# Designing a minibinder for a Phytophthora transposase domain

How can a small protein cover exposed hydrophobic side chains without stranding the charged and polar groups around them? That is the problem posed by this largely helical site on an ISXO2-like transposase domain-containing protein from Phytophthora. Every structure and binding outcome here is computed; none is measured.

Target sequence, possibly a single domain: MAPAKKSSSKTTPRSTRAPRKRASRTERVRASRAPPNTAPKEPVVYNSPYAYAVADPAVSPFTFDNIMAATTSEDTAVSFLMRHGLLASSKTCDGHPDKELSLKKGSFFDGTKLAYRTVLRLMFFWASDIPVGTAEQFLGISDVTAIDWYGFCRDICSAEMLQCSMMIDETSLKKKSKFGRGKQHEDYWLFDGVDRATGRWFGIVTGPDRKKKTLSPLIGKHIMAGSTIISDQFSSYVSVNGKHTLENNKWLKGKNYTHKWVNHGKFFVDPKTGAHTNRIEGTWEVRVKRYIKAMRGVPKERLDQYLDMYLWKSWYFNGTVPKCQYLDGLVQGIRKHYPV

Starting minibinder, 94 residues: MFSFSFYFSKFSKEDEEKFFSLFNKHMKKYSGGKFKEEDEEEVRSALKEFLKSAENEKDLREKMEDFFEENGFEEIFEEMLQIILALFLMFLPS

A model of the two together, with the target as the first chain:
């Protein structure tokens, strides 16, 4: 049960239609022009997230054809891993089986008894959104082994997300999305928000606690100071009478947020501020709903790691990309965190 | 050089049956039950033809995409392509 279903959930054909759906001339003019003074979000003094430099599929070494060739034998798999900086390419002391153990030490492969060709196939399956149960079956390995190796791939996503400042500006916040179902299941909640300009998002699994004191520090951690925050009228964000908002929230002192909210009891779109759902929010909501559905069978202790994988795809890639580019990104992440 | 037609021609009858048994299982799952037993032979015949003529992943993708769209399976095409690729890795010699 992996979140492998990133295919279009829509019934429309894949982007075979041309030309693109045209916005009205007025909408295009408004939407296509930034304000004259669009300053950069933050000075480059921060480690900001950025896309990997991934190869075009036409020349990628991480396509199916190349992974198939690389995994025809153990020798070809080892050569492939050395060529891509995942195993040390040299340092033969004379003589011994310990040579191979030395190659593994400190690498992503440290401690495994699996053949390198099998691990490389696992990495390809993970990047290709193959469900973990399918990987277990197709590779003839135990469910524990397949689950662990998919987890090791997600560990790279977590490490990448921890090394970057995960701050967004111009954020839409959601009330929270529920993981659990019915009264017999423990409730877990997703607290998430999306950058209205970029589609980048953050998400945090919370337990049943949806209180202001729990959510407010998370808002401050993930949303840049000075940002505009657009939300619904959830009580942790805004009081019923509107007097207590994210702008005067004691946990967010000094953040200088501008807070707009939609009162669904009165308006679908706030007539004064224009607070409303835009296209990026709509796409994000559909995507998050799919992620939550895909995670329903995932143990509690792995939920954050699955979220990190989805965040990594959102922050490090421009939209949905060919599977070889996800594998390219994984390899780059492994080189960074397991240097050889 | 890899070729789907080359490696598919080396499948035993037992391998071919297992390949398509697993393919059909995943088609039923991803389609939410839209793919039915009566569809199996037509889809198997088409996929065999594609595998016999495809040189690489790009070529196989091109041959399959129109077929999936014409038969109302466009929304699961990407998942099923990845399943076919994974199945090939399962059946390749160690």
């Amino acid at each position: 049960m992996a979140p492998a279903k990133k295919s279009s959930s829509k019934t429309t054909p894949r982007s075979t239609r041309a030309p693109r759906k045209r916005a009205s001339r007025t909408e295009r003019v408004r939407a296509s022009r930034a304000p004259p003074n669009t300053a950069p979000k933050e000075p480059v003094v921060y480690n900001s997230p950025y896309a990997y430099a991934v190869a075009d599929p036409a020349v990628s070494p991480f396509t199916f054809d190349n992974i198939m060739a690389a995994t025809t034998s153990e020798d070809t798999a080892v050569s492939f891993l050395m060529r891509h900086g995942l195993l040390a390419s040299s340092k033969t002391c004379d003589g011994h089986p310990d040579k191979e153990l030395s190659l593994k030490k400190g690498s992503f492969f440290d401690g495994t008894k699996l053949a390198y060709r099998t691990v490389l196939r696992l990495m390809f399956f993970w990047a290709s959104d193959i469900p973990v149960g399918t990987a277990e079956q197709f590779l003839g390995i135990s469910d524990v082994t397949a689950i662990d190796w998919y987890g090791f791939c997600r560990d790279i996503c977590s490490a990448e997300m921890l090394q970057c400042s995960m701050m967004i500006d111009e954020t839409s916040l959601k009330k929270k999305s529920k993981f659990g179902r019915g009264k017999q299941h423990e409730d877990y909640w997703l607290f998430d928000g999306v950058d209205r300009a970029t589609g980048r998002w953050f998400g945090i699994v919370t337990g049943p606690d949806r209180k202001k004191k729990t959510l407010s520090p998370l808002i401050g951690k993930h949303i840049m100071a000075g940002s505009t925050i657009i939300s619904d009228q959830f009580s942790s964000y805004v009081s019923v009478n509107g007097k207590h908002t994210l702008e005067n929230n004691k946990w967010l002192k000094g953040k200088n947020y501008t807070h707009k909210w939609v009162n669904h009891g009165k308006f679908f779109v706030d007539p004064k501020t224009g607070a409303h759902t835009n296209r990026i929010e709509g796409t994000w909501e559909v995507r998050v709903k799919r992620y939550i559905k895909a995670m329903r069978g995932v143990p509690k202790e792995r939920l954050d790691q699955y979220l990190d994988m989805y965040l990594w795809k959102s922050w490090y890639f421009n939209g949905t990309v060919p599977k070889c580019q996800y594998l390219d990104g994984l390899v780059q992440g492994i080189r960074k965190h397991y240097p050889v | 050089m890899f070729s789907f037609s080359f490696y598919f021609s080396k499948f035993s009858k037992e391998d071919e049956e297992k390949f398509f048994s697993l393919f059909n299982k995943h088609m039923k799952k991803y389609s939410g039950g839209k793919f039915k037993e009566e569809d199996e032979e037509e889809v198997r015949s088409a996929l065999k033809e594609f595998l016999k003529s495809a040189e690489n992943e790009k070529d196989l993708r091109e041959k399959m995409e129109d077929f999936f769209e014409e038969n109302g399976f466009e929304e699961i095409f990407e998942e099923m392509l990845q399943i076919i690729l994974a199945l090939f890795l399962m059946f390749l010699p160690s």

At the outset, the binder's fifth helix lies against target F64, M68, F124, F125, I130 and F138, with charged D65, R121 and K323 nearby. Each trial makes its swaps in the parent sequence, the best design so far, and is compared with it.

## Trial 1: E75→M and F77→M

Problem: How is predicted binding affected by E75→M and F77→M?

Solution: Negatively, and by a lot. Neither loop position 75 nor position 77 in helix 5 touches the target steadily, before or after. Yet the pose shifts, and binder E57 loses its hydrogen bonds to target F64 and D65. The effect seems indirect, perhaps through the binder's fold. The parent sequence stands.

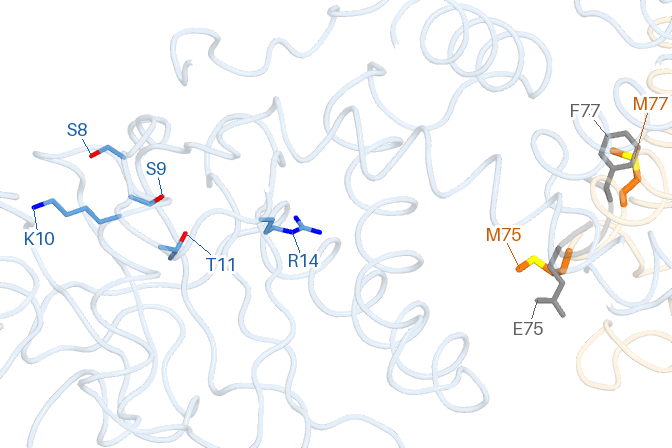
The E75→M and F77→M swaps with target S8, S9, K10, T11 and R14; old side chains are gray, new ones orange and target residues blue. Throughout, dashed lines are the polar contacts of just the one model drawn; some don't hold up in repeat predictions, and the text doesn't count them.

## Trial 2: S3→G and M90→K

Problem: Do S3→G and M90→K raise predicted binding?

Solution: They do. Loop position 3 has no steady contact either way. In helix 5, K90 rests against target F138 as methionine did, plausibly using its hydrocarbon stem. The pose shifts, bringing binder F88 onto target F64 and M68, and binder L89 against target R121. This extra coverage may explain the gain, though neither swap can be credited alone. Both enter the parent sequence.

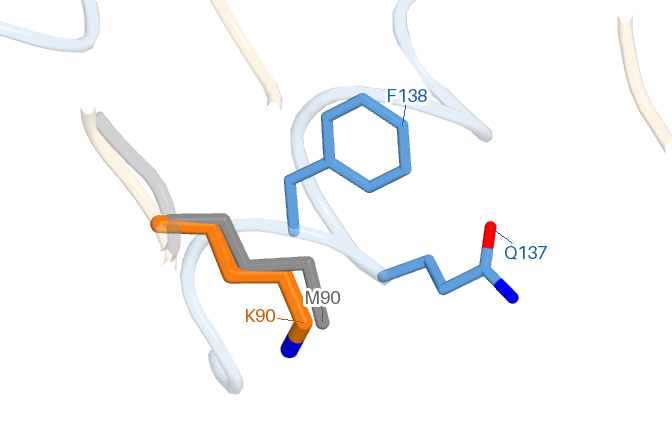
M90→K with target Q137 and F138.

## Trial 3: E74→L and Q82→L

Problem: What is the predicted binding consequence of E74→L and Q82→L?

Solution: Sharply reduced binding. Q82, in helix 5, hydrogen-bonds to target S128 and leans on target K323. Leucine cannot make that bond and only grazes target S128 and I130. Loop position 74 stays clear of the target, but the pose moves and binder E57 loses its bond to the target F64 backbone. Either swap could be responsible, and both are dropped.

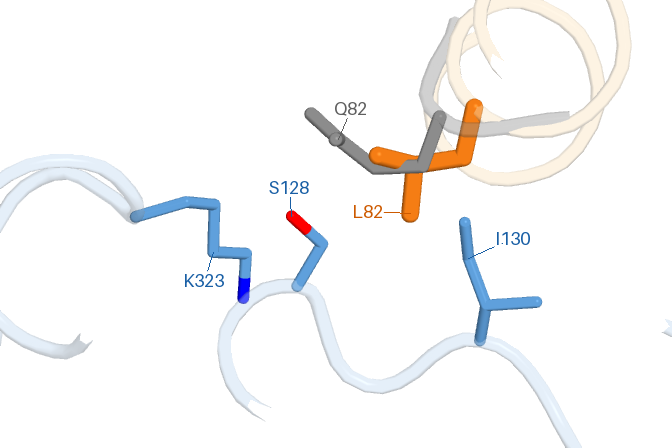
Q82→L with target S128, I130 and K323.

## Trial 4: E75→Q and Q82→D

Problem: How does predicted binding respond to E75→Q and Q82→D?

Solution: Very negatively. Binder D82 forms a salt bridge with target K323 but gives up glutamine's bond to target S128. Binder Q75 merely brushes target K10 and T12, and the pose shifts. An exposed ion pair competes with water, so it may repay little of what is lost. Neither swap is kept.

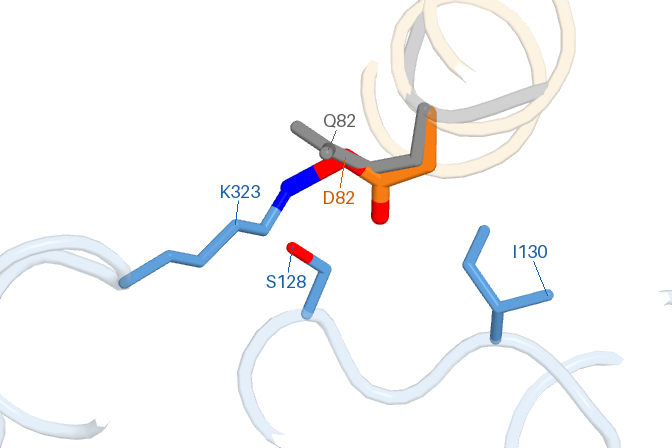
Q82→D with target S128, I130 and K323, the old binder overlaid on the new pose.

## Trial 5: E74→F and K90→L

Problem: Do E74→F and K90→L raise predicted binding?

Solution: They don't; they lower it greatly. Binder L90 keeps lysine's contact with target F138 and adds target L139, while F74, like glutamate, makes no steady contact. The pose shifts and binder Q82 leaves target K323. The contacts explain little, although replacing E74 again accompanies a large loss. The parent sequence stays.

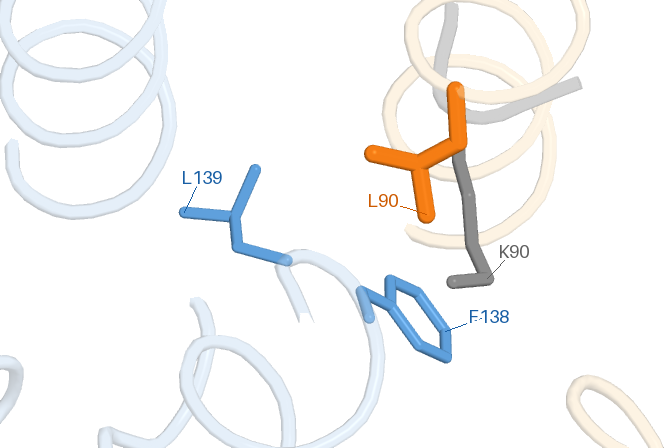
K90→L with target F138 and L139, the old binder overlaid on the new pose.

## Trial 6: F4→I and H26→Q

Problem: What do F4→I and H26→Q mean for predicted binding?

Solution: Enhanced binding. In helix 1, the smaller I4 still covers target F64. In helix 2, H26 sits against target F138, whereas glutamine only skims target T134, Q137 and F138. Binder M1 gains target A69, and binder Q82 eases off target S128. Less bulk may let the binder settle better, but the contacts give no clear reason. Both swaps join the parent sequence.

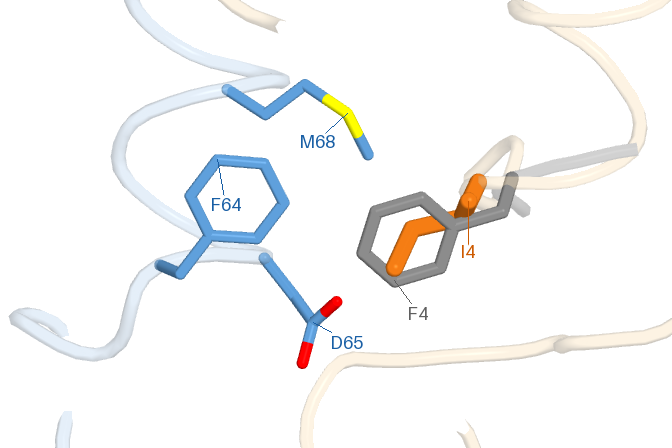
F4→I with target F64, D65 and M68.

## Trial 7: E57→L and L87→Y

Problem: How is predicted binding affected by E57→L and L87→Y?

Solution: Very negatively; the complex can no longer be modelled reliably. Despite the like charge of target D65, E57 in helix 4 hydrogen-bonds to the target F64 backbone, which a leucine side chain cannot do. In helix 5, L87 lies against target F138, where tyrosine may be too bulky. Either could undo the fit, and both swaps are discarded.

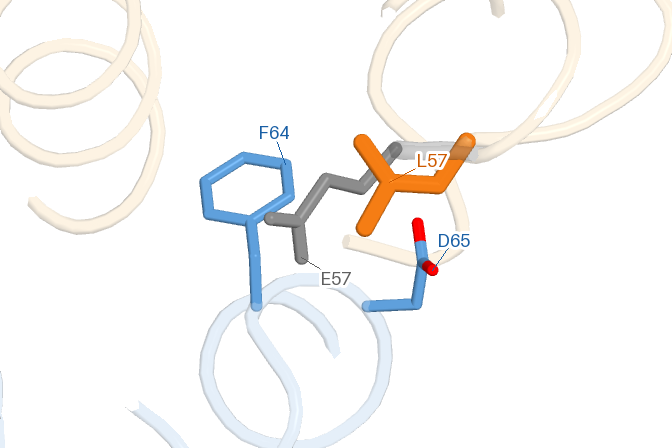
E57→L with target F64 and D65, the variant overlaid on the earlier pose.

## Trial 8: Q82→M and K90→I

Problem: Do Q82→M and K90→I raise predicted binding?

Solution: They don't; binding is essentially flat. Binder position 82 trades target K323 for S128, and I90 takes over lysine's contact with target F138. Small gains elsewhere, such as binder I4 reaching target M68, bring no net benefit. The charge at position 90 therefore seems dispensable. The parent sequence is retained.

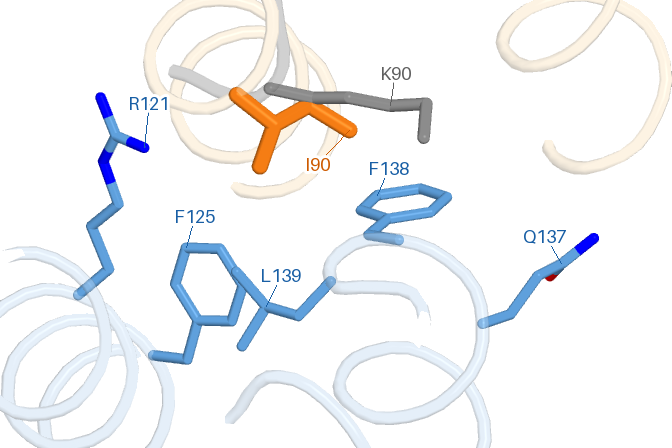
K90→I with target R121, F125, Q137, F138 and L139.

## Trial 9: Q82→Y and L89→F

Problem: What is the predicted binding consequence of Q82→Y and L89→F?

Solution: Roughly unaltered binding. Binder Y82 keeps target K323 and adds F124 and S128. In helix 5, F89 retains leucine's contacts with target F64, M68, R121 and F124 and adds F125. However, it loses the backbone hydrogen bond to target R121, and binder Y7 leaves target T72. The rings appear to fit, with gains and losses perhaps cancelling. Neither is adopted.

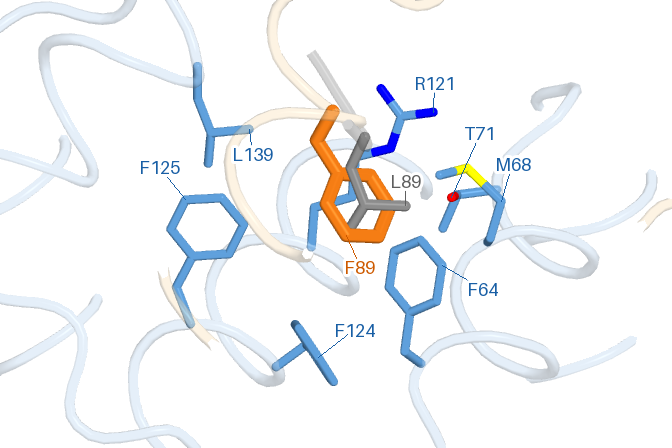
L89→F with target F64, M68, T71, R121, F124, F125 and L139.

## Trial 10: P93→T and S94→E

Problem: How is predicted binding affected by P93→T and S94→E?

Solution: It isn't, really. The binder's last two residues only graze target T72 and R117. Afterwards, T93 has no steady contact and E94 brushes target T72, forming no salt bridge with target R117. This tail probably contributes little, and the parent sequence stays.

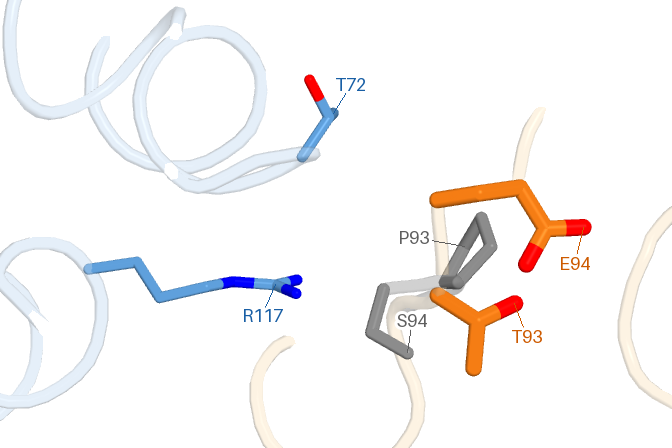
P93→T and S94→E with target T72 and R117, the old binder overlaid on the new pose.

## Trial 11: A86→N and L87→F

Problem: Do A86→N and L87→F raise predicted binding?

Solution: They don't; they lower it steeply, leaving no dependable pose. Binder A86 nestles among target F125, I130 and F138, where asparagine would probably bury a larger, polar group without a partner. Binder F87 also puts a ring where leucine meets target F138, echoing trial 7. The two effects cannot be separated, and neither swap is kept.

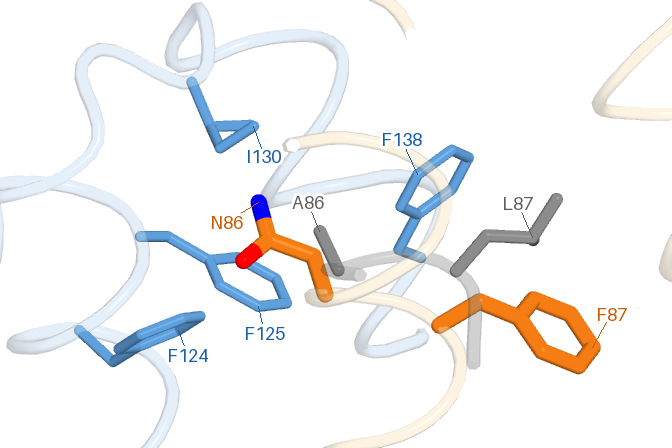
A86→N and L87→F with target F124, F125, I130 and F138, the variant overlaid on the earlier pose.

## Trial 12: L89→E and L92→W

Problem: What do L89→E and L92→W mean for predicted binding?

Solution: Greatly reduced binding, with no trustworthy placement of the binder. Binder L89 sits among target F64, M68 and F124, where burying a carboxylate should be costly even with target R121 nearby. Tryptophan may also crowd target M68, which L92 touches from the binder's final loop. Both swaps are dropped.

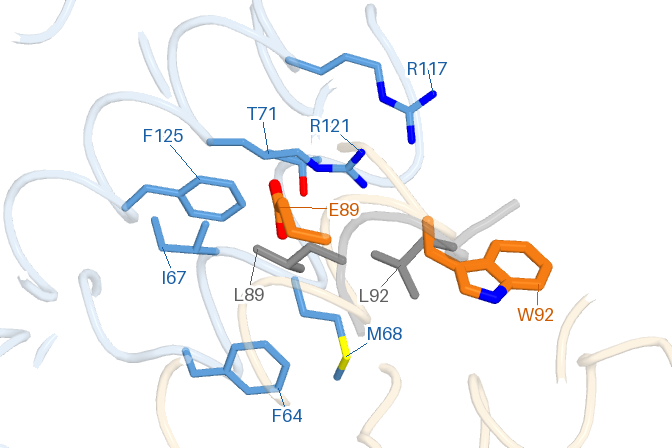
L89→E and L92→W with target F64, I67, M68, T71, R117, R121 and F125, the variant overlaid on the earlier pose.

## Trial 13: L92→M and P93→V

Problem: How does predicted binding respond to L92→M and P93→V?

Solution: Hardly at all. Binder M92 keeps leucine's contact with target M68 and reaches T72, while V93 meets target R117 more fully than proline does. Binder Q82 regains its bond to target S128, but binder L89 stops pressing against target R121. This edge seems to tolerate modest hydrophobic changes. The parent sequence stands.

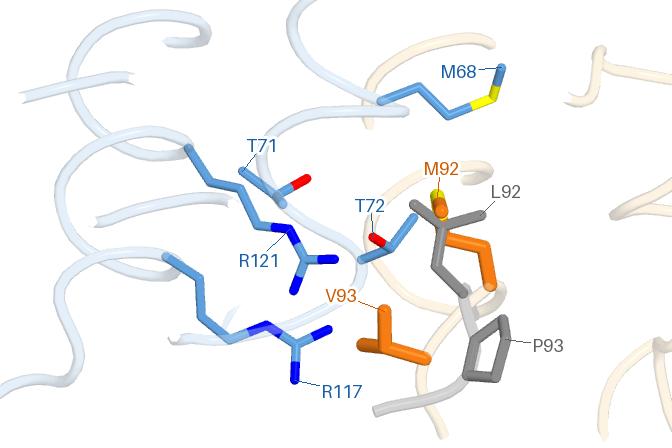
L92→M and P93→V with target M68, T71, T72, R117 and R121.

## Trial 14: M1→E and Q82→M

Problem: Do M1→E and Q82→M raise predicted binding?

Solution: They don't; binding stays about level, though the pose shifts. Binder M1 touches target D65 and A69, whereas glutamate makes no steady contact, possibly repelled by that aspartate. Binder M82 keeps target K323 and adds S128. With trial 8, this suggests that position 82 need not be polar. Neither swap is adopted.

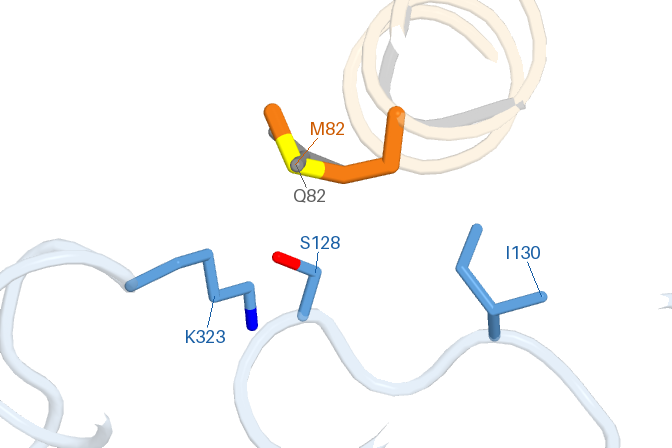
Q82→M with target S128, I130 and K323.

## Trial 15: G3→I and I4→M

Problem: What is the predicted binding consequence of G3→I and I4→M?

Solution: Much reduced binding. Binder G3 only skims target M68, while isoleucine presses against target D65 and M68. Binder M4 stays on target F64. Despite some gains in helix 5, binder M1 and Y7 lose target A69 and T72 respectively, and binder E57 loses its bond to the target F64 backbone. The branched side chain at position 3 may dislodge its neighbours. Both swaps are discarded.

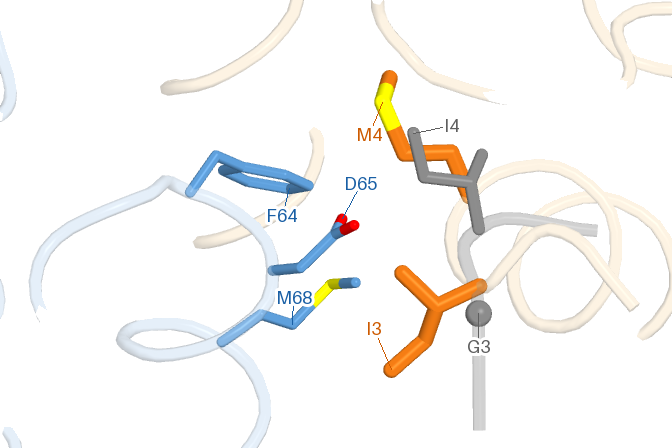
G3→I and I4→M with target F64, D65 and M68.

## Trial 16: M1→Y and I4→M

Problem: How is predicted binding affected by M1→Y and I4→M?

Solution: It isn't, really. Binder Y1 keeps target A69 but loses D65, and binder M4 adds target M68 to F64. Because I4→M is tolerated here, G3→I is the likelier cause of the loss in trial 15. The parent sequence stays.

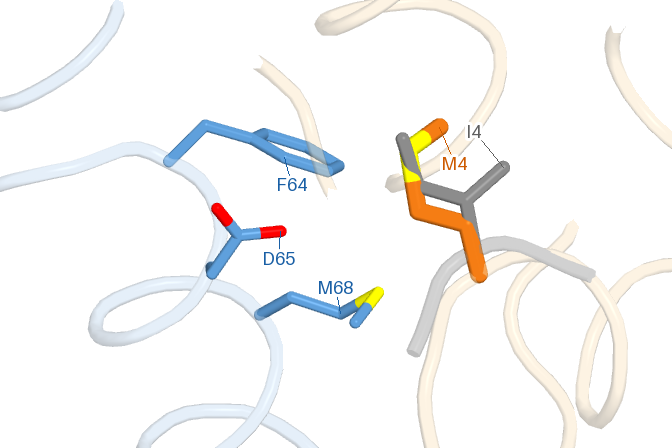
I4→M with target F64, D65 and M68.

## The final design

The best design comes from trial 6 and carries S3→G, F4→I, H26→Q and M90→K. Its predicted binding is far better than the start's, and its interface is modelled with confidence.

Final sequence: MFGISFYFSKFSKEDEEKFFSLFNKQMKKYSGGKFKEEDEEEVRSALKEFLKSAENEKDLREKMEDFFEENGFEEIFEEMLQIILALFLKFLPS

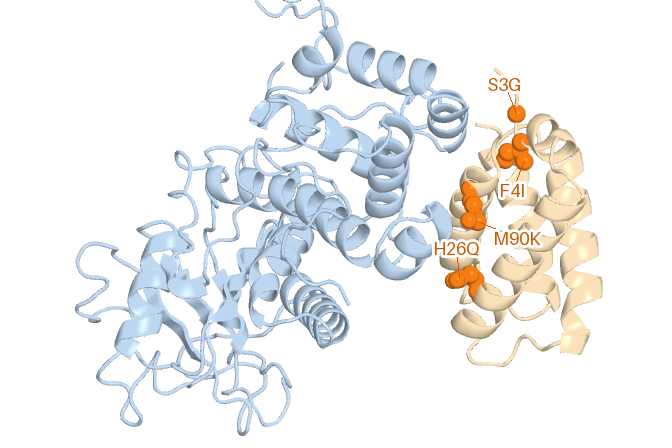
The whole final complex, with the target pale blue, the binder pale orange and side chains that differ from the start as orange spheres.

## What this target wants

The predictions favor a mostly hydrophobic helix 5 spanning two patches. Binder L85, F88 and L89, helped by I4, Y7 and L92, cover the patch around target F64 and M68. Binder I83, A86, L87 and K90 meet target F138, with A86 also touching target F125 and I130.

Favored side chains are small and nonpolar at binder position 86, leucine at 87, leucine or phenylalanine at 89, and leucine or methionine at 92. Glycine suits position 3, and isoleucine or methionine suits position 4. E57 is worth keeping, since loss of its bond to the target F64 backbone repeatedly accompanies poorer predicted binding. There is latitude at positions 1, 93 and 94, at 82 for glutamine, methionine or tyrosine, and at 90 for lysine or isoleucine.

Because the swaps come in pairs, the cautions are inferences. The predictions disfavor polar or charged groups at 86 and 89, rings at 87, tryptophan at 92, bulk at 3, and leucine or aspartate at 82. They also favor leaving binder E74 and E75 alone: neither touches the target steadily, yet every variant replacing one fares far worse.